# A nanobody against a bacterial flavoprotein domain

The target is a bacterial flavoprotein domain-containing protein: MFDILVLLPCTGNTIAKLANGITDTPALMAAKAHLRNNRPLLISLSTNDALGMNMKNIGILMNTKHIFFIPFAQDNPGKKPNSMISHTELLIPSIEAALEGRQIQPVIGGAPCVE

The starting nanobody is: QVQLVESGGGLVQAGGSLRLSCAVSGRTSSTFAVGWFRQAPGKEREFVATIRWSSGDTLYADSVKGRFTISRDTAKNMVFLQMNSLKIEDTALYYCAVLRFLLAGGLSSENVYLYWGQGTQVTVSS

Computed backbone of the complex, before any changes:
Amino acid sequence: MFDILVLLPCTGNTIAKLANGITDTPALMAAKAHLRNNRPLLISLSTNDALGMNMKNIGILMNTKHIFFIPFAQDNPGKKPNSMISHTELLIPSIEAALEGRQIQPVIGGAPCVE
Amino acid sequence: QVQLVESGGGLVQAGGSLRLSCAVSGRTSSTFAVGWFRQAPGKEREFVATIRWSSGDTLYADSVKGRFTISRDTAKNMVFLQMNSLKIEDTALYYCAVLRFLLAGGLSSENVYLYWGQGTQVTVSS
Repeated sequence: MFDILVLLPCTGNTIAKLANGITDTPALMAAKAHLRNNRPLLISLSTNDALGMNMKNIGILMNTKHIFFIPFAQDNPGKKPNSMISHTELLIPSIEAALEGRQIQPVIGGAPCVE
Repeated sequence: QVQLVESGGGLVQAGGSLRLSCAVSGRTSSTFAVGWFRQAPGKEREFVATIRWSSGDTLYADSVKGRFTISRDTAKNMVFLQMNSLKIEDTALYYCAVLRFLLAGGLSSENVYLYWGQGTQVTVSS
């Protein structure tokens, strides 16, 4: 059994299903099994409705024990105001933090410019 | 510690074949997938093929589909890339990379592979 499960990318549909206890795919079943065994689940958010219908579901997951997020932000606030994606360059640090039971910070808007 | 060692690169004429090997050392019970990537001079590194360790399920880049075959030997902790009908455009440094966590998502992104080999050069001549 792996020490951590990573959902990358984690789409709005997967966010909604996970937040509402729906386990109708192998990925969602694996997520349930990890959480039941107190093993970390790391979410790499990528959805165009993060600040829309899925904001409530993201809130549920952020308040769930053993669930951690790769830091994320709005990718195009001018043209896609509800869209958010994760800073995937922070994958390794996020895994390391999650294995220690920590949420890497800042979780929203958190990556420095990598260019 | 995980170490990956590629071999089998070389010079080959267009239309020819090569077989690359990747030896994966260390704790392989944590291996989720092993992939091949390549980088031509002056270009970004690109996905070639990957294989899920437990199931043997494969994924290929469109540019190599039908010409390249990835396989693994779990008893020997080896991954192979059989490259047929080689083109000049296949000239690159080929890397083996391993994914060591459970991933629900795409296996073609290089960012999910934590450990990389040094690469083996493949040169296809006309």

The site is largely hydrophobic. A target strand runs from Ile4 to Leu8, with Phe2 in the loop before it and Ala27, Leu91, Ile92 and Ile95 on nearby helices. The nanobody's CDR3 lies along this strand, making backbone hydrogen bonds through Leu102, Ala104 and Gly106, while Phe32 of CDR1 meets the target's Phe2. Numbering is sequential along each chain and follows no antibody scheme.

All structures and binding outcomes here are computed by a model, and none is measured. Each mutant is compared with the parent sequence, meaning the best design up to that point, and mutations always refer to the nanobody.

## 1. Ala104Ser

Ala104 in CDR3 hydrogen-bonds through its backbone to the target's Val6 and Leu8, and touches target Ala27. Serine is predicted to weaken binding, so alanine stays. The model cannot place the mutant with confidence. A hydroxyl is probably unwelcome in these nonpolar surroundings.

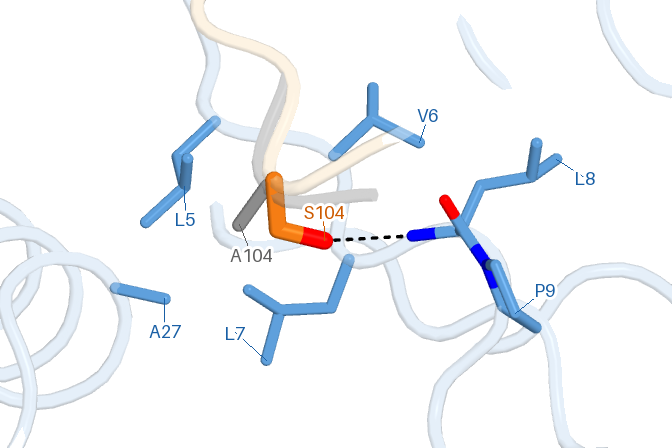
Ala104Ser, with the old side chain in gray, the new one in orange, and target residues Leu5 to Pro9 and Ala27 in blue. Here and below, any dashes link polar atoms that lie close in one sampled model; some don't hold up in repeat predictions, and the text doesn't count them.

## 2. Leu114Met

Leu114, late in CDR3, rests against the target's helical Ile92. With methionine the predicted effect is positive, and the mutant becomes the parent sequence. Met114 touches the same residue, so the contacts alone do not explain the gain, though a flexible, unbranched chain may fit the helix surface more comfortably.

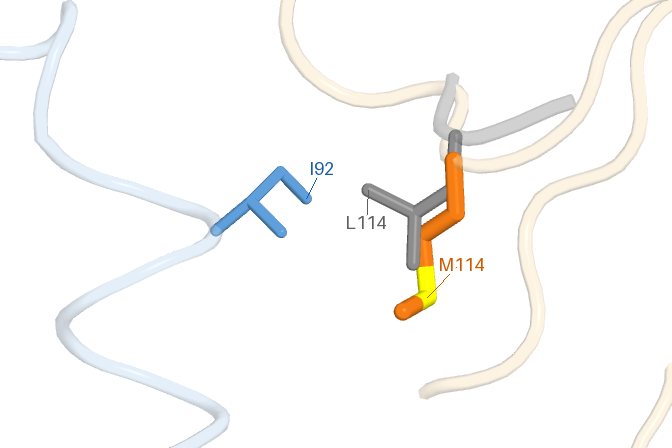
Leu114Met beside target Ile92.

## 3. Leu103Tyr

Leu103 sits in the stretch of CDR3 paired with the strand, against target Val6. Tyrosine is predicted to impair binding severely and is dropped. No reliable pose emerges, perhaps because a rigid ring cannot fit the space that leucine fills.

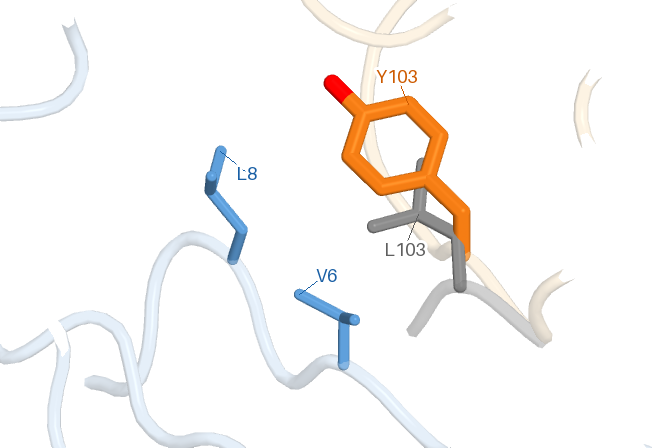
Leu103Tyr with target Val6 and Leu8.

## 4. Phe101Met

Phe101 of CDR3 bridges the target's strand and helix, touching Val6 and Ile95. Methionine is predicted to weaken binding sharply, and phenylalanine remains. The mutant's placement is uncertain. Methionine is hydrophobic too, so the loss suggests that the ring's flat shape matters.

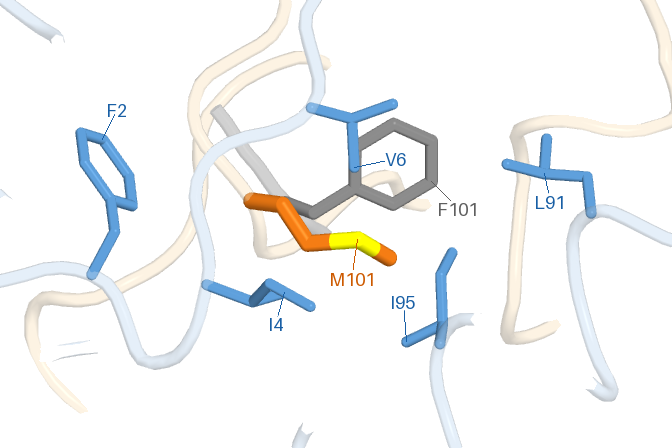
Phe101Met among target Phe2, Ile4, Val6, Leu91 and Ile95.

## 5. Met114Trp

Here the methionine lying on target Ile92 gives way to the largest side chain. The predicted effect is negative, and Met114 is kept. Trp114 retains Ile92 and also reaches the target's Ile95 and Glu96, so touching more residues is no guarantee of improvement. The bulky indole may simply sit less well against the helix.

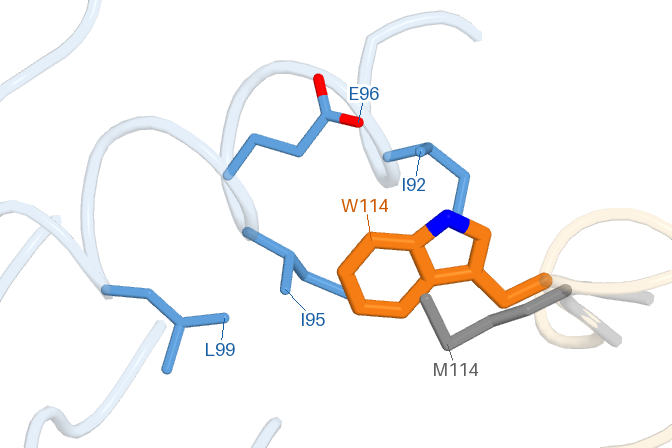
Met114Trp with target Ile92, Ile95, Glu96 and Leu99.

## 6. Ala104Pro

This mutation returns to the alanine that touches target Ala27 and pairs with the backbone of Val6 and Leu8. Proline is predicted to impair binding greatly and is discarded. The model finds no convincing complex. Proline has no amide hydrogen to donate and restricts the backbone, which probably disrupts the strand pairing.

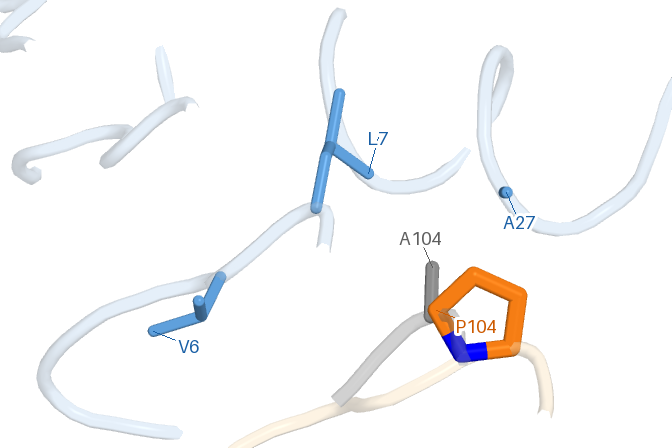
Ala104Pro near target Val6, Leu7 and Ala27.

## 7. Gly105Ala

Gly105 in CDR3 only grazes target Leu8. Adding a methyl group has a strongly negative predicted effect, so glycine stays. The mutant has no dependable pose. So faint a contact hardly explains the loss; the loop may need a conformation that only glycine adopts easily, or lack room for a side chain.

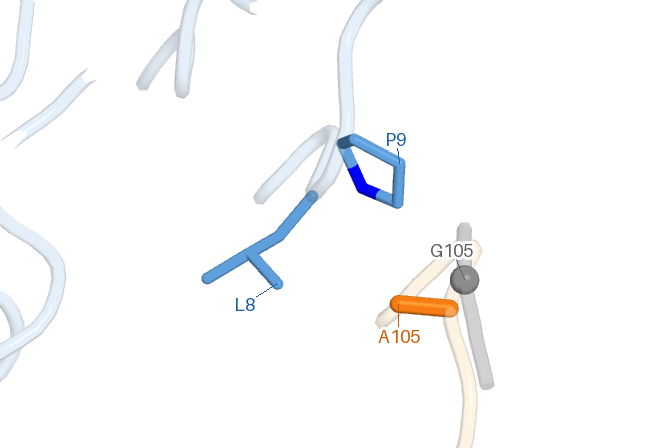
Gly105Ala next to target Leu8 and Pro9.

## 8. Arg27Tyr and Phe32Pro

Both mutations lie in CDR1, where the nanobody's Arg27 has no stable target contact and Phe32 leans on target Phe2. Predicted binding is essentially unchanged, and the pair is not adopted.

Tyr27 also makes no lasting contact, while Pro32 meets target Met1. Elsewhere, Leu102 trades Phe2 for Met1, Met114 picks up Phe2, and Arg100 gains a backbone hydrogen bond to Phe2. The target's N-terminus seems able to settle in more than one way.

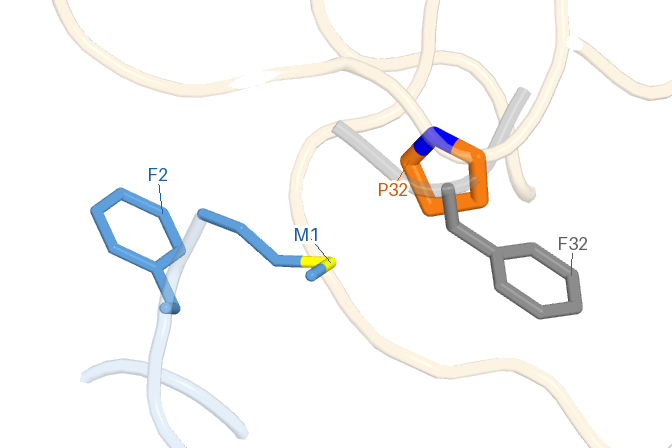
Phe32Pro with target Met1 and Phe2.

## 9. Gly105Asp

Aspartate puts a negative charge on the glycine that brushes target Leu8. It is predicted to weaken binding drastically and is not kept. The model gives no trustworthy placement. Charge beside a leucine may be costly, but since alanine also fares badly, the likelier problem is having a side chain at all.

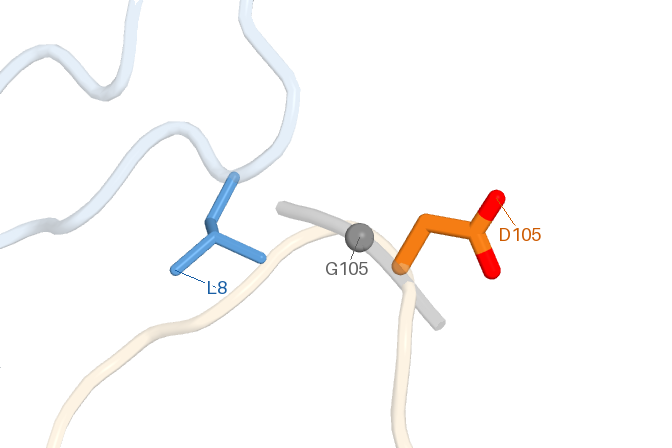
Gly105Asp laid onto the parent sequence's pose, beside target Leu8.

## 10. Gly105Asn

The same glycine, at the edge of target Leu8, now becomes a neutral amide. The predicted effect is strongly negative, and Gly105 remains. Again the pose is unresolved. Asparagine often substitutes for glycine in turns, so this result points to tight space or a very particular backbone geometry.

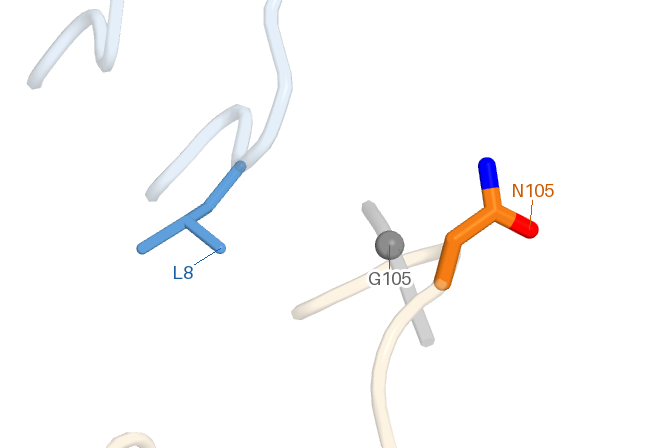
Gly105Asn overlaid on the parent sequence's pose, with target Leu8.

## 11. Phe32Ser and Leu103Met

Phe32 in CDR1 contacts target Phe2, and Leu103 in CDR3 contacts target Val6. Together the mutations are predicted to impair binding heavily, and neither is carried forward. The complex cannot be modelled with confidence. Serine removes a hydrophobic surface and methionine reshapes another, but this mutant cannot tell us which is responsible.

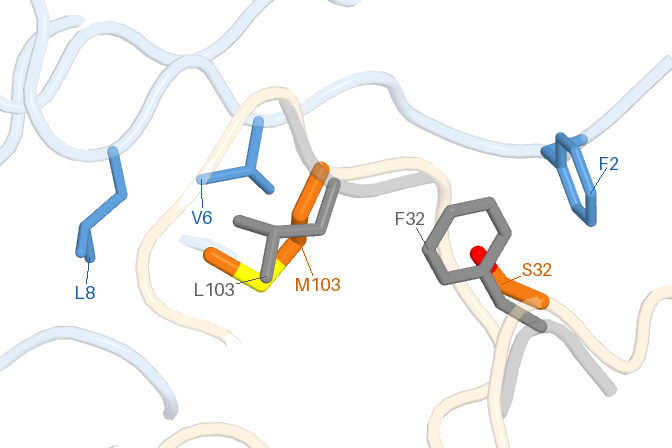
Phe32Ser and Leu103Met with target Phe2, Val6 and Leu8.

## 12. Phe101Leu

Leucine replaces the ring spanning target Val6 and Ile95 with a branched aliphatic group. It is predicted to weaken binding greatly, leaving the parent sequence as it is. No clear pose is found. As with methionine, hydrophobicity alone appears insufficient here.

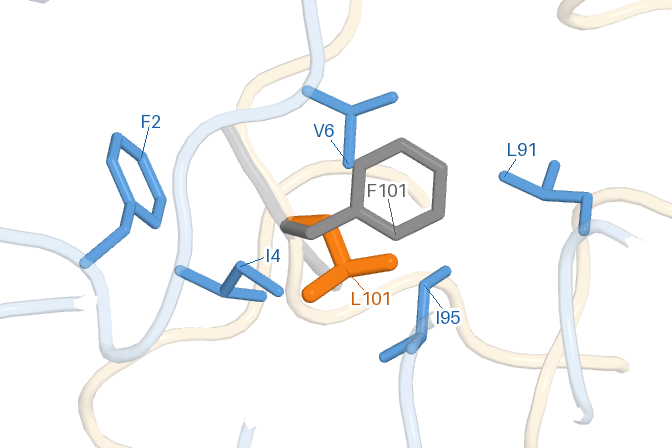
Phe101Leu surrounded by target Phe2, Ile4, Val6, Leu91 and Ile95.

## 13. Phe101Tyr

This mutation adds a hydroxyl to the ring between target Val6 and Ile95. Tyrosine is predicted to strengthen binding and joins Met114 in the parent sequence. Tyr101 keeps the same partners, supporting the idea that the position needs an aromatic ring. No new hydrogen bond to the target appears, so its advantage over phenylalanine is unexplained.

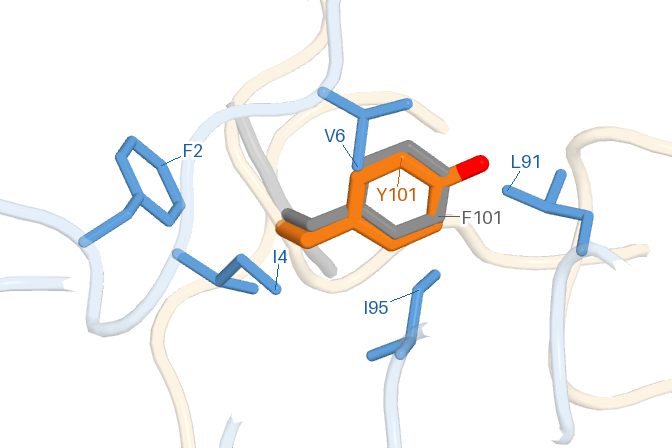
Phe101Tyr with target Phe2, Ile4, Val6, Leu91 and Ile95.

## 14. Ala104Val and Gly106Glu

In the current parent sequence, Ala104 pairs with target Val6 and Leu8 and touches Leu7 and Ala27, while Gly106 only skims Leu8. The predicted effect is neutral, and both mutations are left behind. Val104 preserves alanine's contacts, and Glu106 remains marginal to the interface. Unless their effects cancel, both are tolerated, which sets Gly106 apart from its neighbor Gly105.

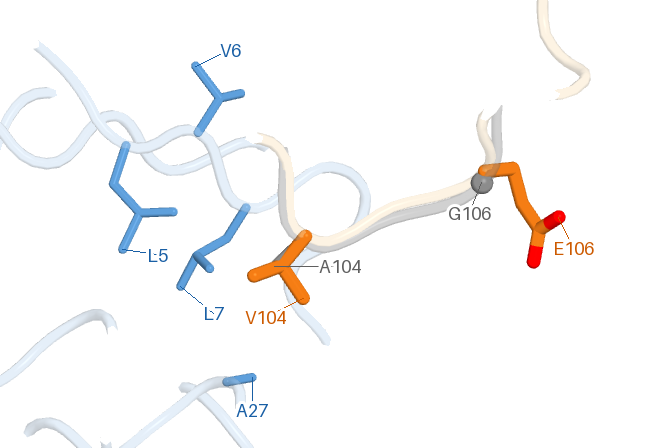
Ala104Val and Gly106Glu, with target Leu5, Val6, Leu7 and Ala27.

## 15. Arg100Pro

Arg100, near the start of CDR3, makes only glancing contact with target Phe2. Proline is predicted to improve binding and enters the parent sequence.

Pro100 lies against Phe2 and forms a backbone hydrogen bond with it, necessarily through its own carbonyl. Ser30, Phe32 and Leu102 lose Phe2, and Met114 gains it. Ser30 now makes a backbone hydrogen bond to target Met1, which Leu102 also touches. Proline may help by offering a nonpolar surface, or by stiffening the loop just before it pairs with the strand.

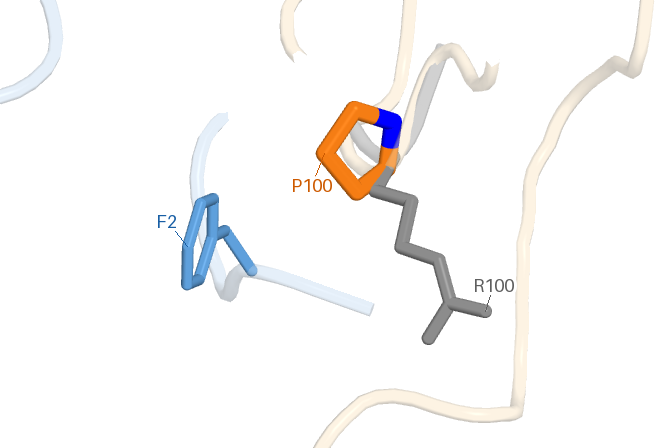
Arg100Pro beside target Phe2.

## 16. Ala104Ile

Ala104 now engages the target mainly through backbone hydrogen bonds to Val6 and Leu8. Isoleucine leaves predicted binding about the same, so alanine is retained. Ile104 keeps those bonds and adds contacts with target Leu5, Leu7 and Ala27. The position seems to accept nonpolar bulk that preserves the pairing, without rewarding it.

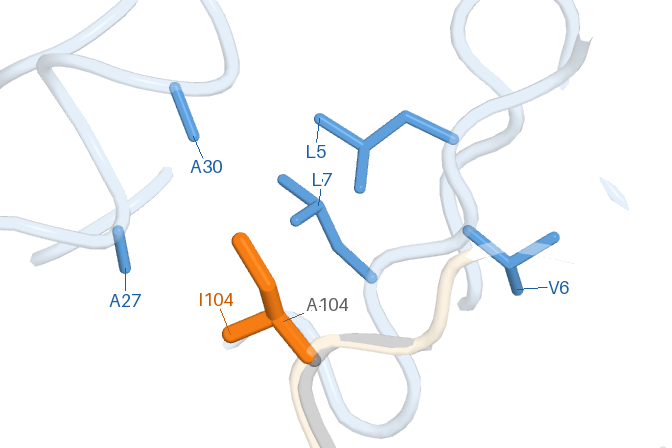
Ala104Ile among target Leu5, Val6, Leu7, Ala27 and Ala30.

## 17. Ser109Arg and Asn111Leu

In CDR3, Ser109 has no persistent target contact, and Asn111 lightly touches target Thr88 and Leu91. The pair is predicted to strengthen binding, and both mutations are kept.

Arg109 hydrogen-bonds to the backbone of target Leu8, and Leu111 settles against Thr88. Either could account for the gain, as neither is tested alone. The target's N-terminus also shifts: Ser30, Phe32 and Leu102 regain Phe2, Ser30 loses its bond to Met1, and Pro100 loses both its bond and its packing with Phe2.

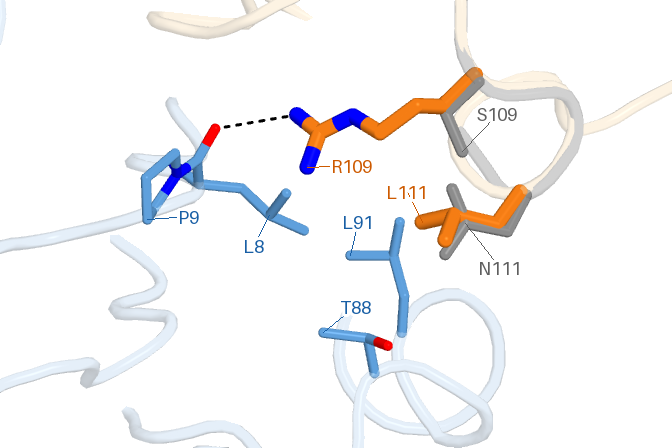
Ser109Arg and Asn111Leu with target Leu8, Pro9, Thr88 and Leu91.

## The resulting design

The best design is mutant 17, which carries Arg100Pro, Phe101Tyr, Ser109Arg, Asn111Leu and Leu114Met: QVQLVESGGGLVQAGGSLRLSCAVSGRTSSTFAVGWFRQAPGKEREFVATIRWSSGDTLYADSVKGRFTISRDTAKNMVFLQMNSLKIEDTALYYCAVLPYLLAGGLSRELVYMYWGQGTQVTVSS

It is predicted to bind far better than the starting nanobody, and its interface is modelled with confidence.

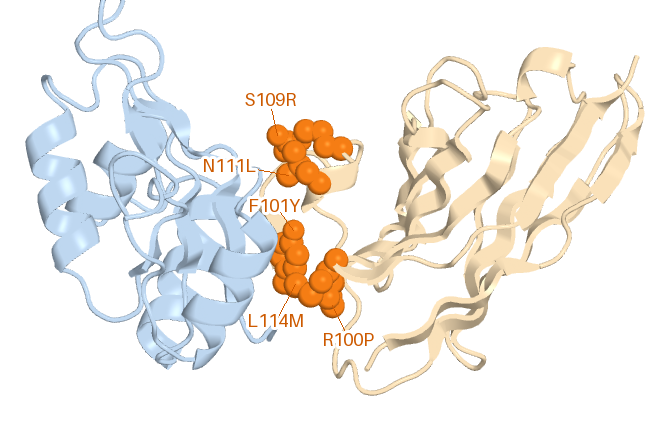
The whole final complex, with the target in pale blue, the nanobody in pale orange and the side chains that differ from the start as orange spheres.

## What this target wants

The predictions favor a CDR3 that pairs with the target's strand, Leu102 bonding to the backbone of Ile4 and Val6, and Ala104 to that of Val6 and Leu8. Position 104 suits a nonpolar residue with a free backbone NH, and alanine is enough. Position 101 needs an aromatic ring, preferably tyrosine, against target Ile4, Val6 and Ile95. Leucine remains the best-supported choice at 103, and glycine at 105.

Around this core, the nanobody's Leu111, Val112 and Met114 cover the target's Thr88, Leu91, Ile92 and Ile95, with methionine preferred at 114. Arg109 adds a bond to the strand, though its benefit is seen only together with Leu111. Proline is favored at 100, although its contacts with target Phe2 do not persist. In the final design, Ser30, Phe32 and Leu102 hold that residue, but contacts there rearrange readily.

The predictions argue against methionine or leucine at 101, tyrosine at 103, serine or proline at 104, every side chain tried at 105, tryptophan at 114, and the combination of Phe32Ser with Leu103Met.